Designing a minibinder for a Tox-MPTase3 domain-containing protein

The binder covers a patch of target strands and loops rich in aromatic and other nonpolar side chains, with an exposed strand edge and helices alongside. This surface belongs to a Tox-MPTase3 domain-containing protein from an Elusimicrobiota bacterium.

Target sequence, possibly one domain of the protein: MDGKKIPESCTCYHVRKRLETVNKYLAGYNQHQPLTQTDPTATTIAMTSCLWGINRPWTYNYPGFYTLDPDIQAGITIHENEHRQQCINMGQKRYMELQKEKEYVLEVPAYTKERDFLEGKLTEKCK

Starting binder, a helical design of 68 residues: EELKDFKYIDEESLSDLREAIREYIKKGGSKKTFLNYLKKSTSSLKSEEAHPVINAVLKLYDLVLRNR

Predicted starting complex, target first:
Amino acid sequence: MDGKKIPESCTCYHVRKRLETVNKYLAGYNQHQPLTQTDPTATTIAMTSCLWGINRPWTYNYPGFYTLDPDIQAGITIHENEHRQQCINMGQKRYMELQKEKEYVLEVPAYTKERDFLEGKLTEKCK
Amino acid sequence: EELKDFKYIDEESLSDLREAIREYIKKGGSKKTFLNYLKKSTSSLKSEEAHPVINAVLKLYDLVLRNR
Repeated sequence: MDGKKIPESCTCYHVRKRLETVNKYLAGYNQHQPLTQTDPTATTIAMTSCLWGINRPWTYNYPGFYTLDPDIQAGITIHENEHRQQCINMGQKRYMELQKEKEYVLEVPAYTKERDFLEGKLTEKCK
Repeated sequence: EELKDFKYIDEESLSDLREAIREYIKKGGSKKTFLNYLKKSTSSLKSEEAHPVINAVLKLYDLVLRNR
């Protein structure tokens, strides 16, 4: 580029911004910091439950999720799918204990999968 | 129809949740005990984030109960 910036597409902008957030959260979790310390303004976009007594994982996507770019939605879905698999693999009791006491054990793998997906989207759509 | 009221529950897991609720009711589970389980599983959320989730799942519970 000969000194001028070319506007990137809305998809590329949103993917870059989400990736910045994901990397920030991963950095905090890798230092065992709770999300509330890393980003006190964080809000929940989706949540996955590992219900006591039922032992079946499920995900709720908040209304704001559906306003996001489809690539961002896909990345968050991948993130939540990891939580559902964690619930299946370790069982509801262990999942809930980690969620309360060592959230980073659950979140690092989930954000890592989301990050890897988003990095692929950058390569595909933002060259 | 019944899926319209539950649009925020992820579609992939909605069927599994409905089956889980059906099994729970069939085994004699009470709505009060189910609500306590649901509250525990959402306890990490702020109140304003937990409320819509709990309401959506309870609506699904009531639908399953009505159609049993």

All structures and changes in binding described here are predictions, not measurements. Each mutant is made from, and compared with, the baseline, meaning the best design so far.

1. What happens when the binder takes L17P in helix 2, L38P in helix 3 and L45A in a loop? Predicted affinity decreases sharply. In the baseline, binder L17 rests against target W58, binder L38 against target L51 and W58, and binder L45 against target M47. The mutant cannot be placed reliably on the target. Prolines may disrupt both helices while alanine removes nonpolar surface, but these effects cannot be separated.

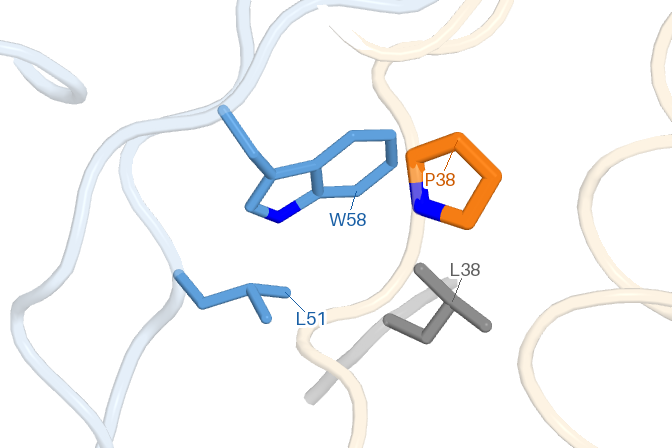
L38P is overlaid on the baseline pose, with the old side chain gray, the new one orange, and target L51 and W58 blue. Dashes in these pictures mark polar contacts in a single prediction; some don't hold up in repeat predictions, and the text doesn't count them.

2. How does S13I in helix 2 fare? It is predicted to diminish binding greatly. The serine touches target W58 and hydrogen-bonds to the backbone of target T59. Isoleucine touches both residues but cannot make that bond, and the backbone pairing of binder D10 with target T59 also disappears. A small hydroxyl group probably suits this strand edge better than a branched hydrocarbon.

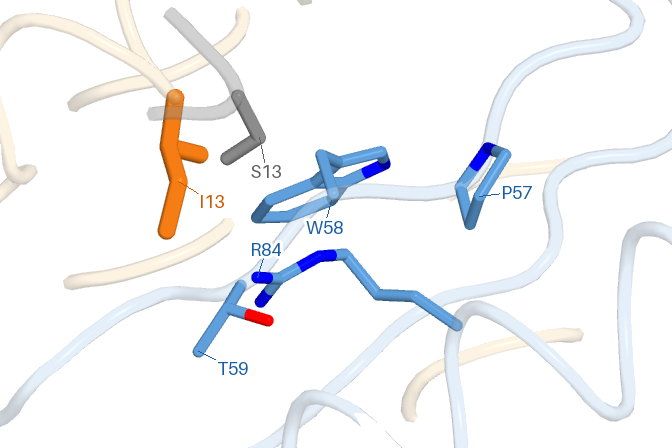
S13I is shown with target P57, W58, T59 and R84.

3. What does V57S do in helix 4? It is computed to be unfavorable. Both side chains reach target W58, but polar serine is probably a poorer partner for the indole ring. Binder L38 also loses contact with target L51 and W58. New polar links from binder S13 and D16 to target R84 apparently do not compensate.

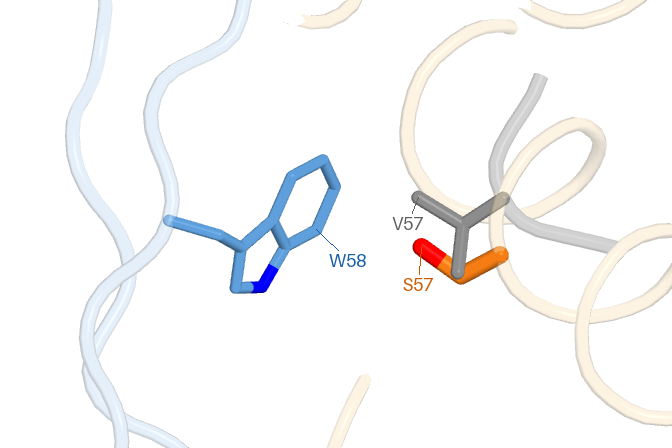
V57S is shown beside target W58.

4. Suppose L38I and S41H in helix 3 accompany V53K in helix 4: what follows? The mutant comes out far behind in the prediction, with no dependable placement. Baseline V53 sits among target M47, W58, Y60 and Y62, where burying a lysine could be costly. Histidine might also upset the hydrogen bond from binder S41 to target S49, though no single substitution can be blamed.

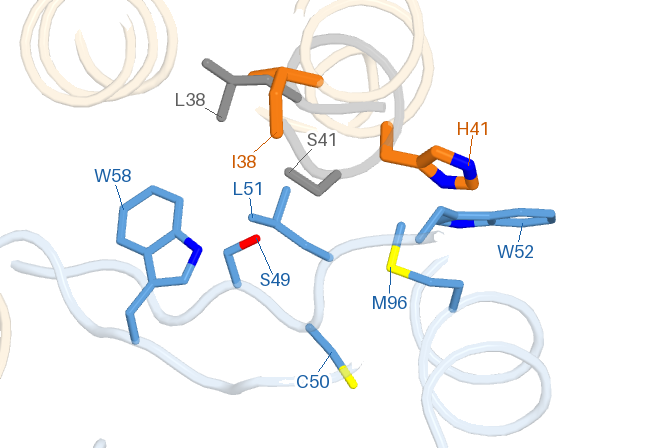
S41H and L38I are overlaid on the baseline pose near target S49, L51, W52 and W58.

5. How does K40Y in helix 3 compare? Predicted affinity is essentially unchanged, and the baseline keeps its lysine. That lysine lies against target W52, whereas tyrosine meets target M96 and K100, and binder S43 gains a hydrogen bond to the latter. One set of contacts seems to replace another of similar worth.

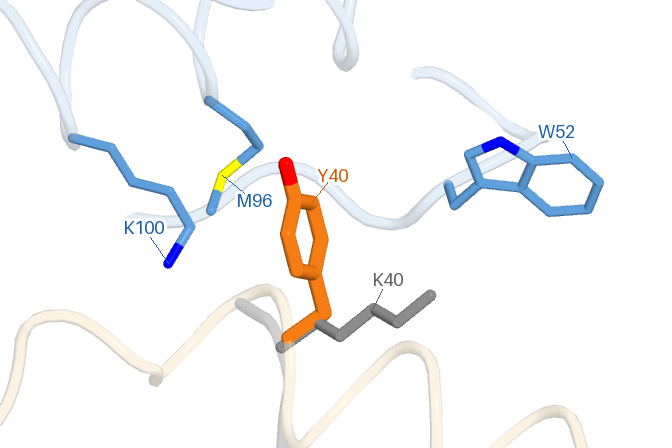
K40Y is shown with target W52, M96 and K100.

6. What comes of Y8N in a loop, with S13Q and E19L in helix 2? The combination is computed to be strongly unfavorable, and its position on the target is uncertain. Binder Y8 normally nestles against target Y60, P63 and Y66, a surface that asparagine is probably too small and polar to cover. Glutamine may also fit poorly in place of binder S13, while binder E19 only grazes target R56 to begin with.

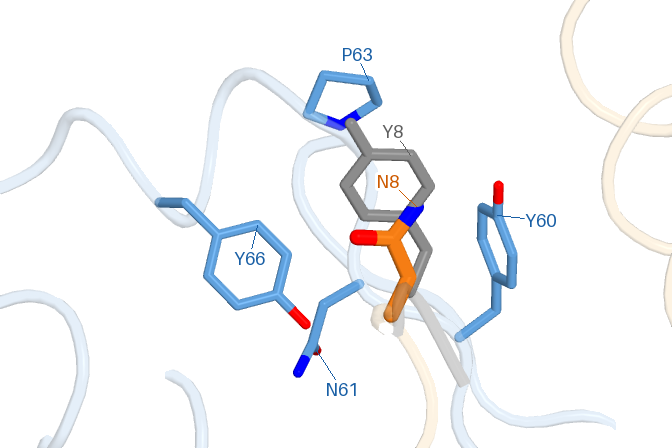
Y8N is shown with target Y60, N61, P63 and Y66.

7. What is the effect of Y61F in helix 4? It comes out about level in the prediction and is not retained. Neither ring makes lasting contact with the target, which may be why the hydroxyl matters little. Binder L38 loses contact with target L51 here, as with K40Y, so that loss alone is a weak explanation for any decline.

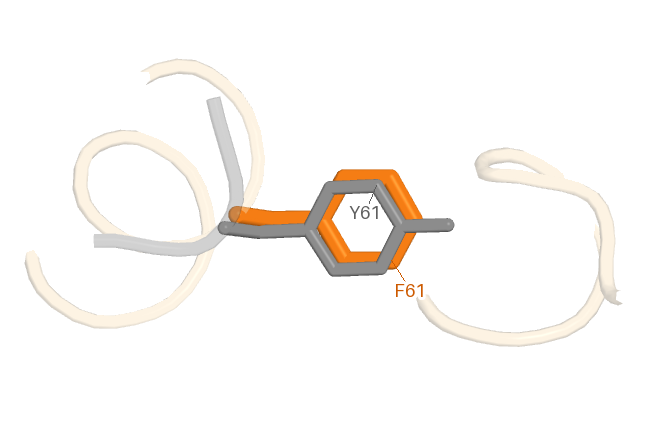
Y61F is shown with no target residue close enough to draw.

8. How do S13V, L38G and E49Q, in helices 2, 3 and 4, perform together? They are predicted to diminish binding severely, and no trustworthy complex emerges. Valine lacks the hydroxyl that bonds to target T59, and glycine removes the side chain facing target L51 and W58. Glutamine may also alter the hydrogen bonding between binder E49 and target T44. Any of these could contribute.

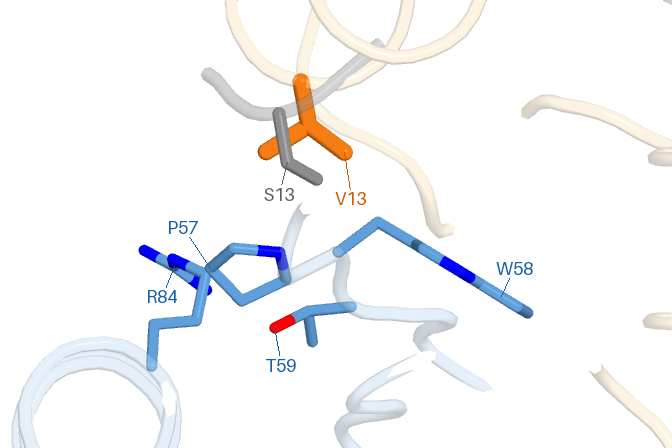
S13V is overlaid on the baseline pose near target P57, W58, T59 and R84.

9. What about L45V in a loop, with A50V and V57I in helix 4? Predicted affinity decreases. The positions keep their respective target partners, M47, Y62 (faintly) and W58, but binder S41 loses its hydrogen bond to target S49. Reshaped side chains may shift the fit, although contacts are also gained and the cause remains unclear.

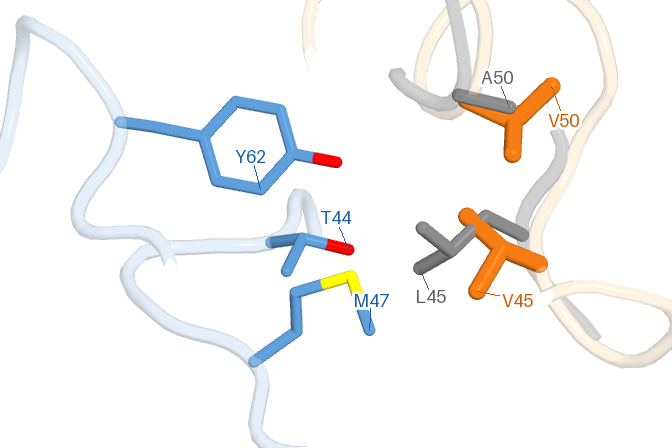
L45V and A50V are shown with target T44, M47 and Y62.

10. What does I9R do in the loop after helix 1? It comes out far behind in the prediction. Isoleucine only brushes target T59 and Y60, while arginine lies against target Y66. Neighboring binder Y8 loses its contact with target Y60 and its backbone pairing with target N61, and binder K7 loses its hydrogen bond to target Y66. The long, charged side chain appears to displace the loop.

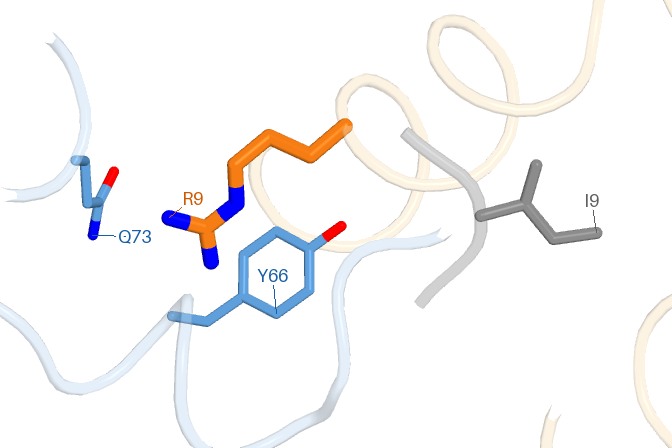
I9R is shown near target Y66 and Q73, with the old binder overlaid on the new pose.

11. How does the design respond to E12Q in helix 2? The substitution is predicted to diminish binding. Glutamate forms a salt bridge with target R84, which glutamine scarcely contacts. Because the side chains are similar in size, the missing negative charge is the likely cause.

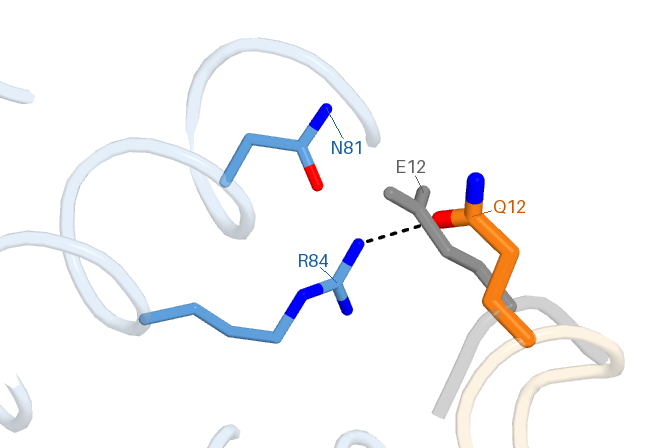
E12Q is shown with target N81 and R84.

12. What results from the loop substitutions I9L and D10S, plus E19K in helix 2? The mutant is computed to be unfavorable. Leucine settles against target W58 and Y60, while serine keeps the backbone bond to target T59 but loses the packing there. Binder A20 also loses contact with target R56. The new lysine might repel that arginine, but its effect is not isolated.

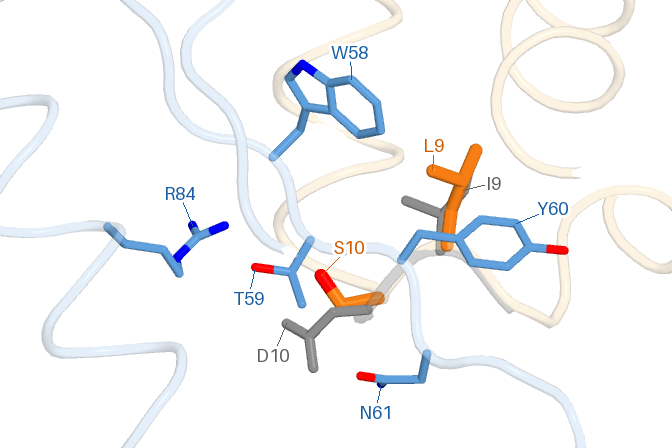
D10S and I9L are shown with target W58, T59, Y60 and R84.

13. Where do L38I and S41D in helix 3, with V53I in helix 4, leave the design? Predicted affinity decreases steeply. Binder I38 only skims target L51 and no longer reaches target W58, while binder D41 and I53 keep their predecessors' partners. The contacts hardly explain so large a decline; a partly buried charge or crowding by isoleucine may contribute.

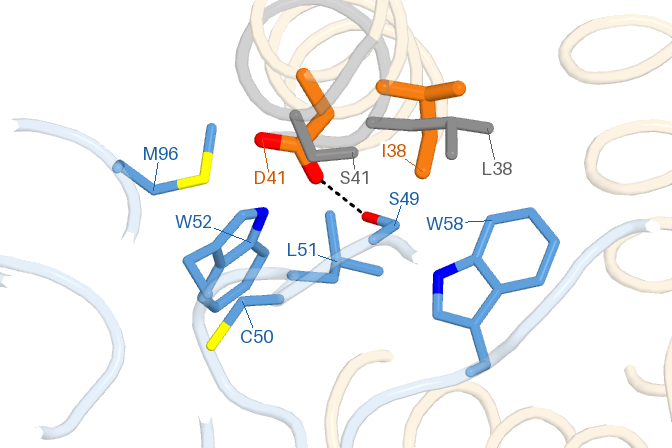
S41D and L38I are shown with target S49, L51, W52 and W58.

14. What happens with A20Q in helix 2? It comes out behind in the prediction. Alanine fits against target I54 and R56. Glutamine keeps the arginine contact and adds a hydrogen bond to its backbone, but gives up the isoleucine. The new bond may not repay the cost of dehydrating and ordering a longer polar side chain.

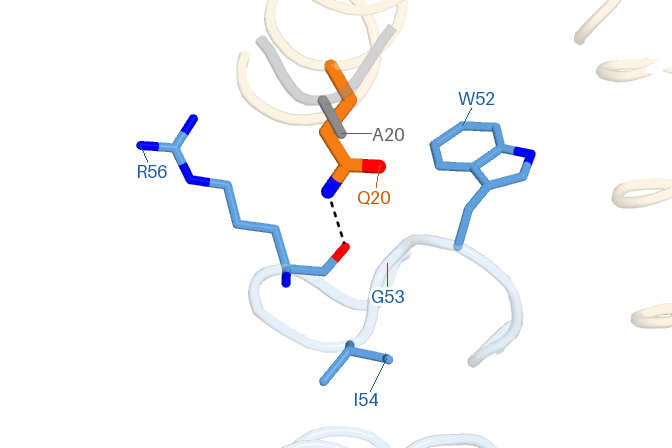
A20Q is shown with target W52, G53, I54 and R56.

15. How do D16L and L17F in helix 2 fare with F34L in helix 3? They are computed to be highly unfavorable, leaving the binding arrangement unresolved. In the baseline, binder D16 just reaches target R56, binder L17 meets target W58, and binder F34 meets target L51. Redistributing nonpolar bulk could disturb either the interface or the binder's own core.

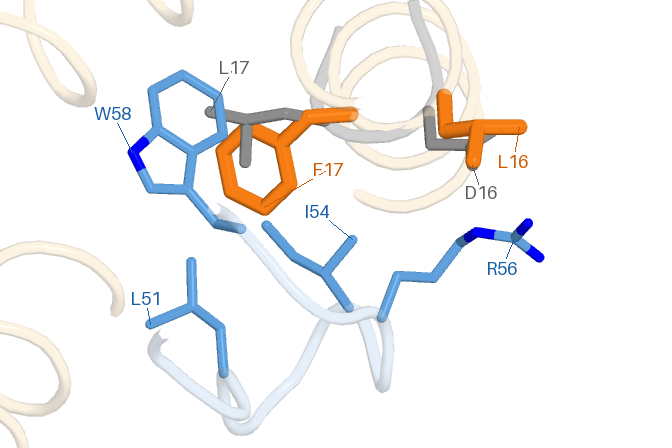
L17F and D16L are overlaid on the baseline pose near target L51, I54, R56 and W58.

16. What does V53P do in helix 4? It is predicted to boost binding and becomes the baseline. Proline keeps valine's target partners, M47, W58, Y60 and Y62, and adjacent binder P52 now reaches target Y60. Binder S41 trades its side-chain hydrogen bond with target S49 for one to the backbone of target W52, while binder E49 loses its packing against target Y62. Proline is often tolerated early in a helix, and its compact, rigid ring may adjust the fit here.

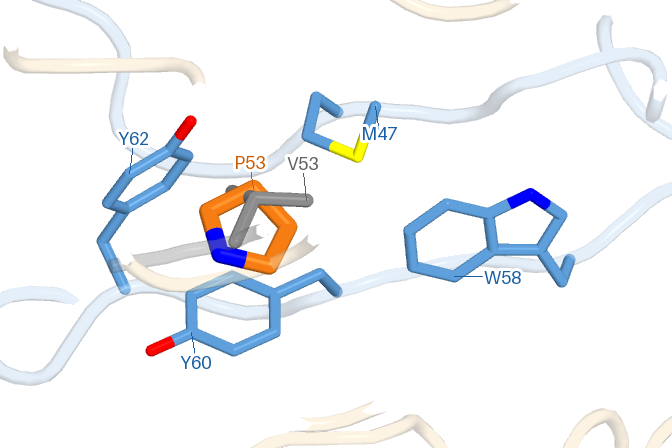
V53P is shown with target M47, W58, Y60 and Y62.

17. What follows from adding D16E in helix 2, S44W in a loop and S47P in helix 4? Predicted affinity increases, and all three are kept. Binder S44 touches and hydrogen-bonds to target Q99; tryptophan gives up the bond but spreads across target M47, S49 and Q99, while binder P53 loses contact with target M47. Binder E16 only grazes target R56 and P57, and binder P47 has no stable target partner. The broad indole is a plausible contributor, as is stiffening by proline, but neither is tested alone.

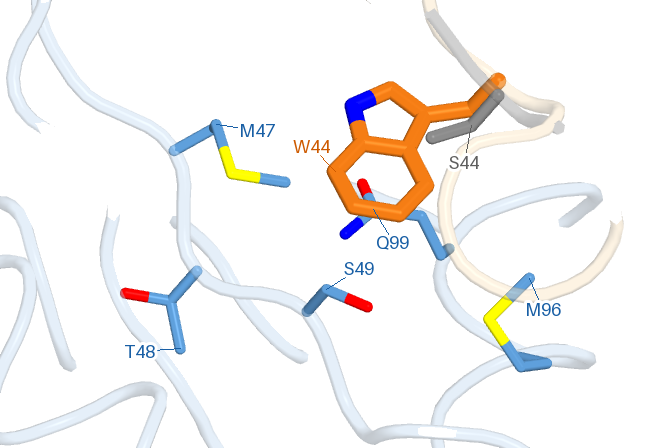
S44W is shown with target M47, S49, M96 and Q99.

The best design overall carries D16E, S44W, S47P and V53P. It comes out far ahead of the starting binder in the prediction, with a confidently modelled interface.

Final sequence: EELKDFKYIDEESLSELREAIREYIKKGGSKKTFLNYLKKSTSWLKPEEAHPPINAVLKLYDLVLRNR

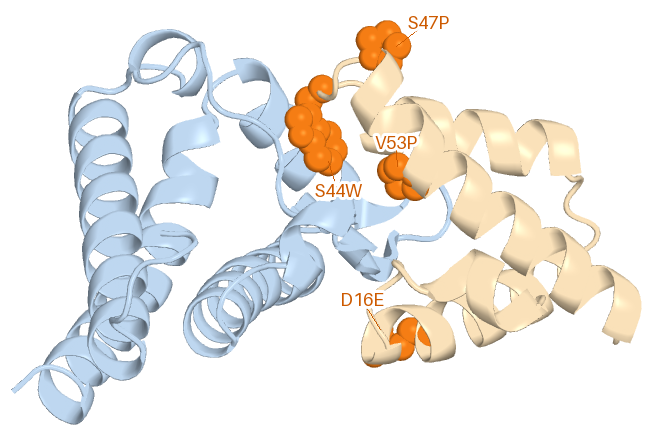
The final complex shows the target in pale blue and the binder in pale orange, with substituted side chains as orange spheres.

Along the target's strand edge, the predictions favor backbone pairing of binder Y8 and D10 with target N61 and T59, respectively. The best design supports this with an aromatic ring at binder position 8, a small hydroxyl at 13, and a negative charge at 12 facing target R84. Elsewhere, binder S41 and E49 supply hydrogen bonds, and binder E23 forms a salt bridge with target R56.

Over the nonpolar patch, the predictions favor closely fitted hydrophobic side chains. Binder L17, P53 and V57 gather around target W58, with the proline also meeting target Y60 and Y62. Binder F34 and L38 cover target L51, binder Y37 lies against target W52, and binder W44 and L45 cover target M47. Small alanine suits binder position 20.

The single substitutions argue, in prediction, against giving the binder arginine at 9, a neutral amide at 12, a branched hydrocarbon at 13, a longer polar side chain at 20 or a small polar one at 57. The combined mutants suggest, less certainly, avoiding proline at 17, proline or glycine at 38, and charge at 41 or 53.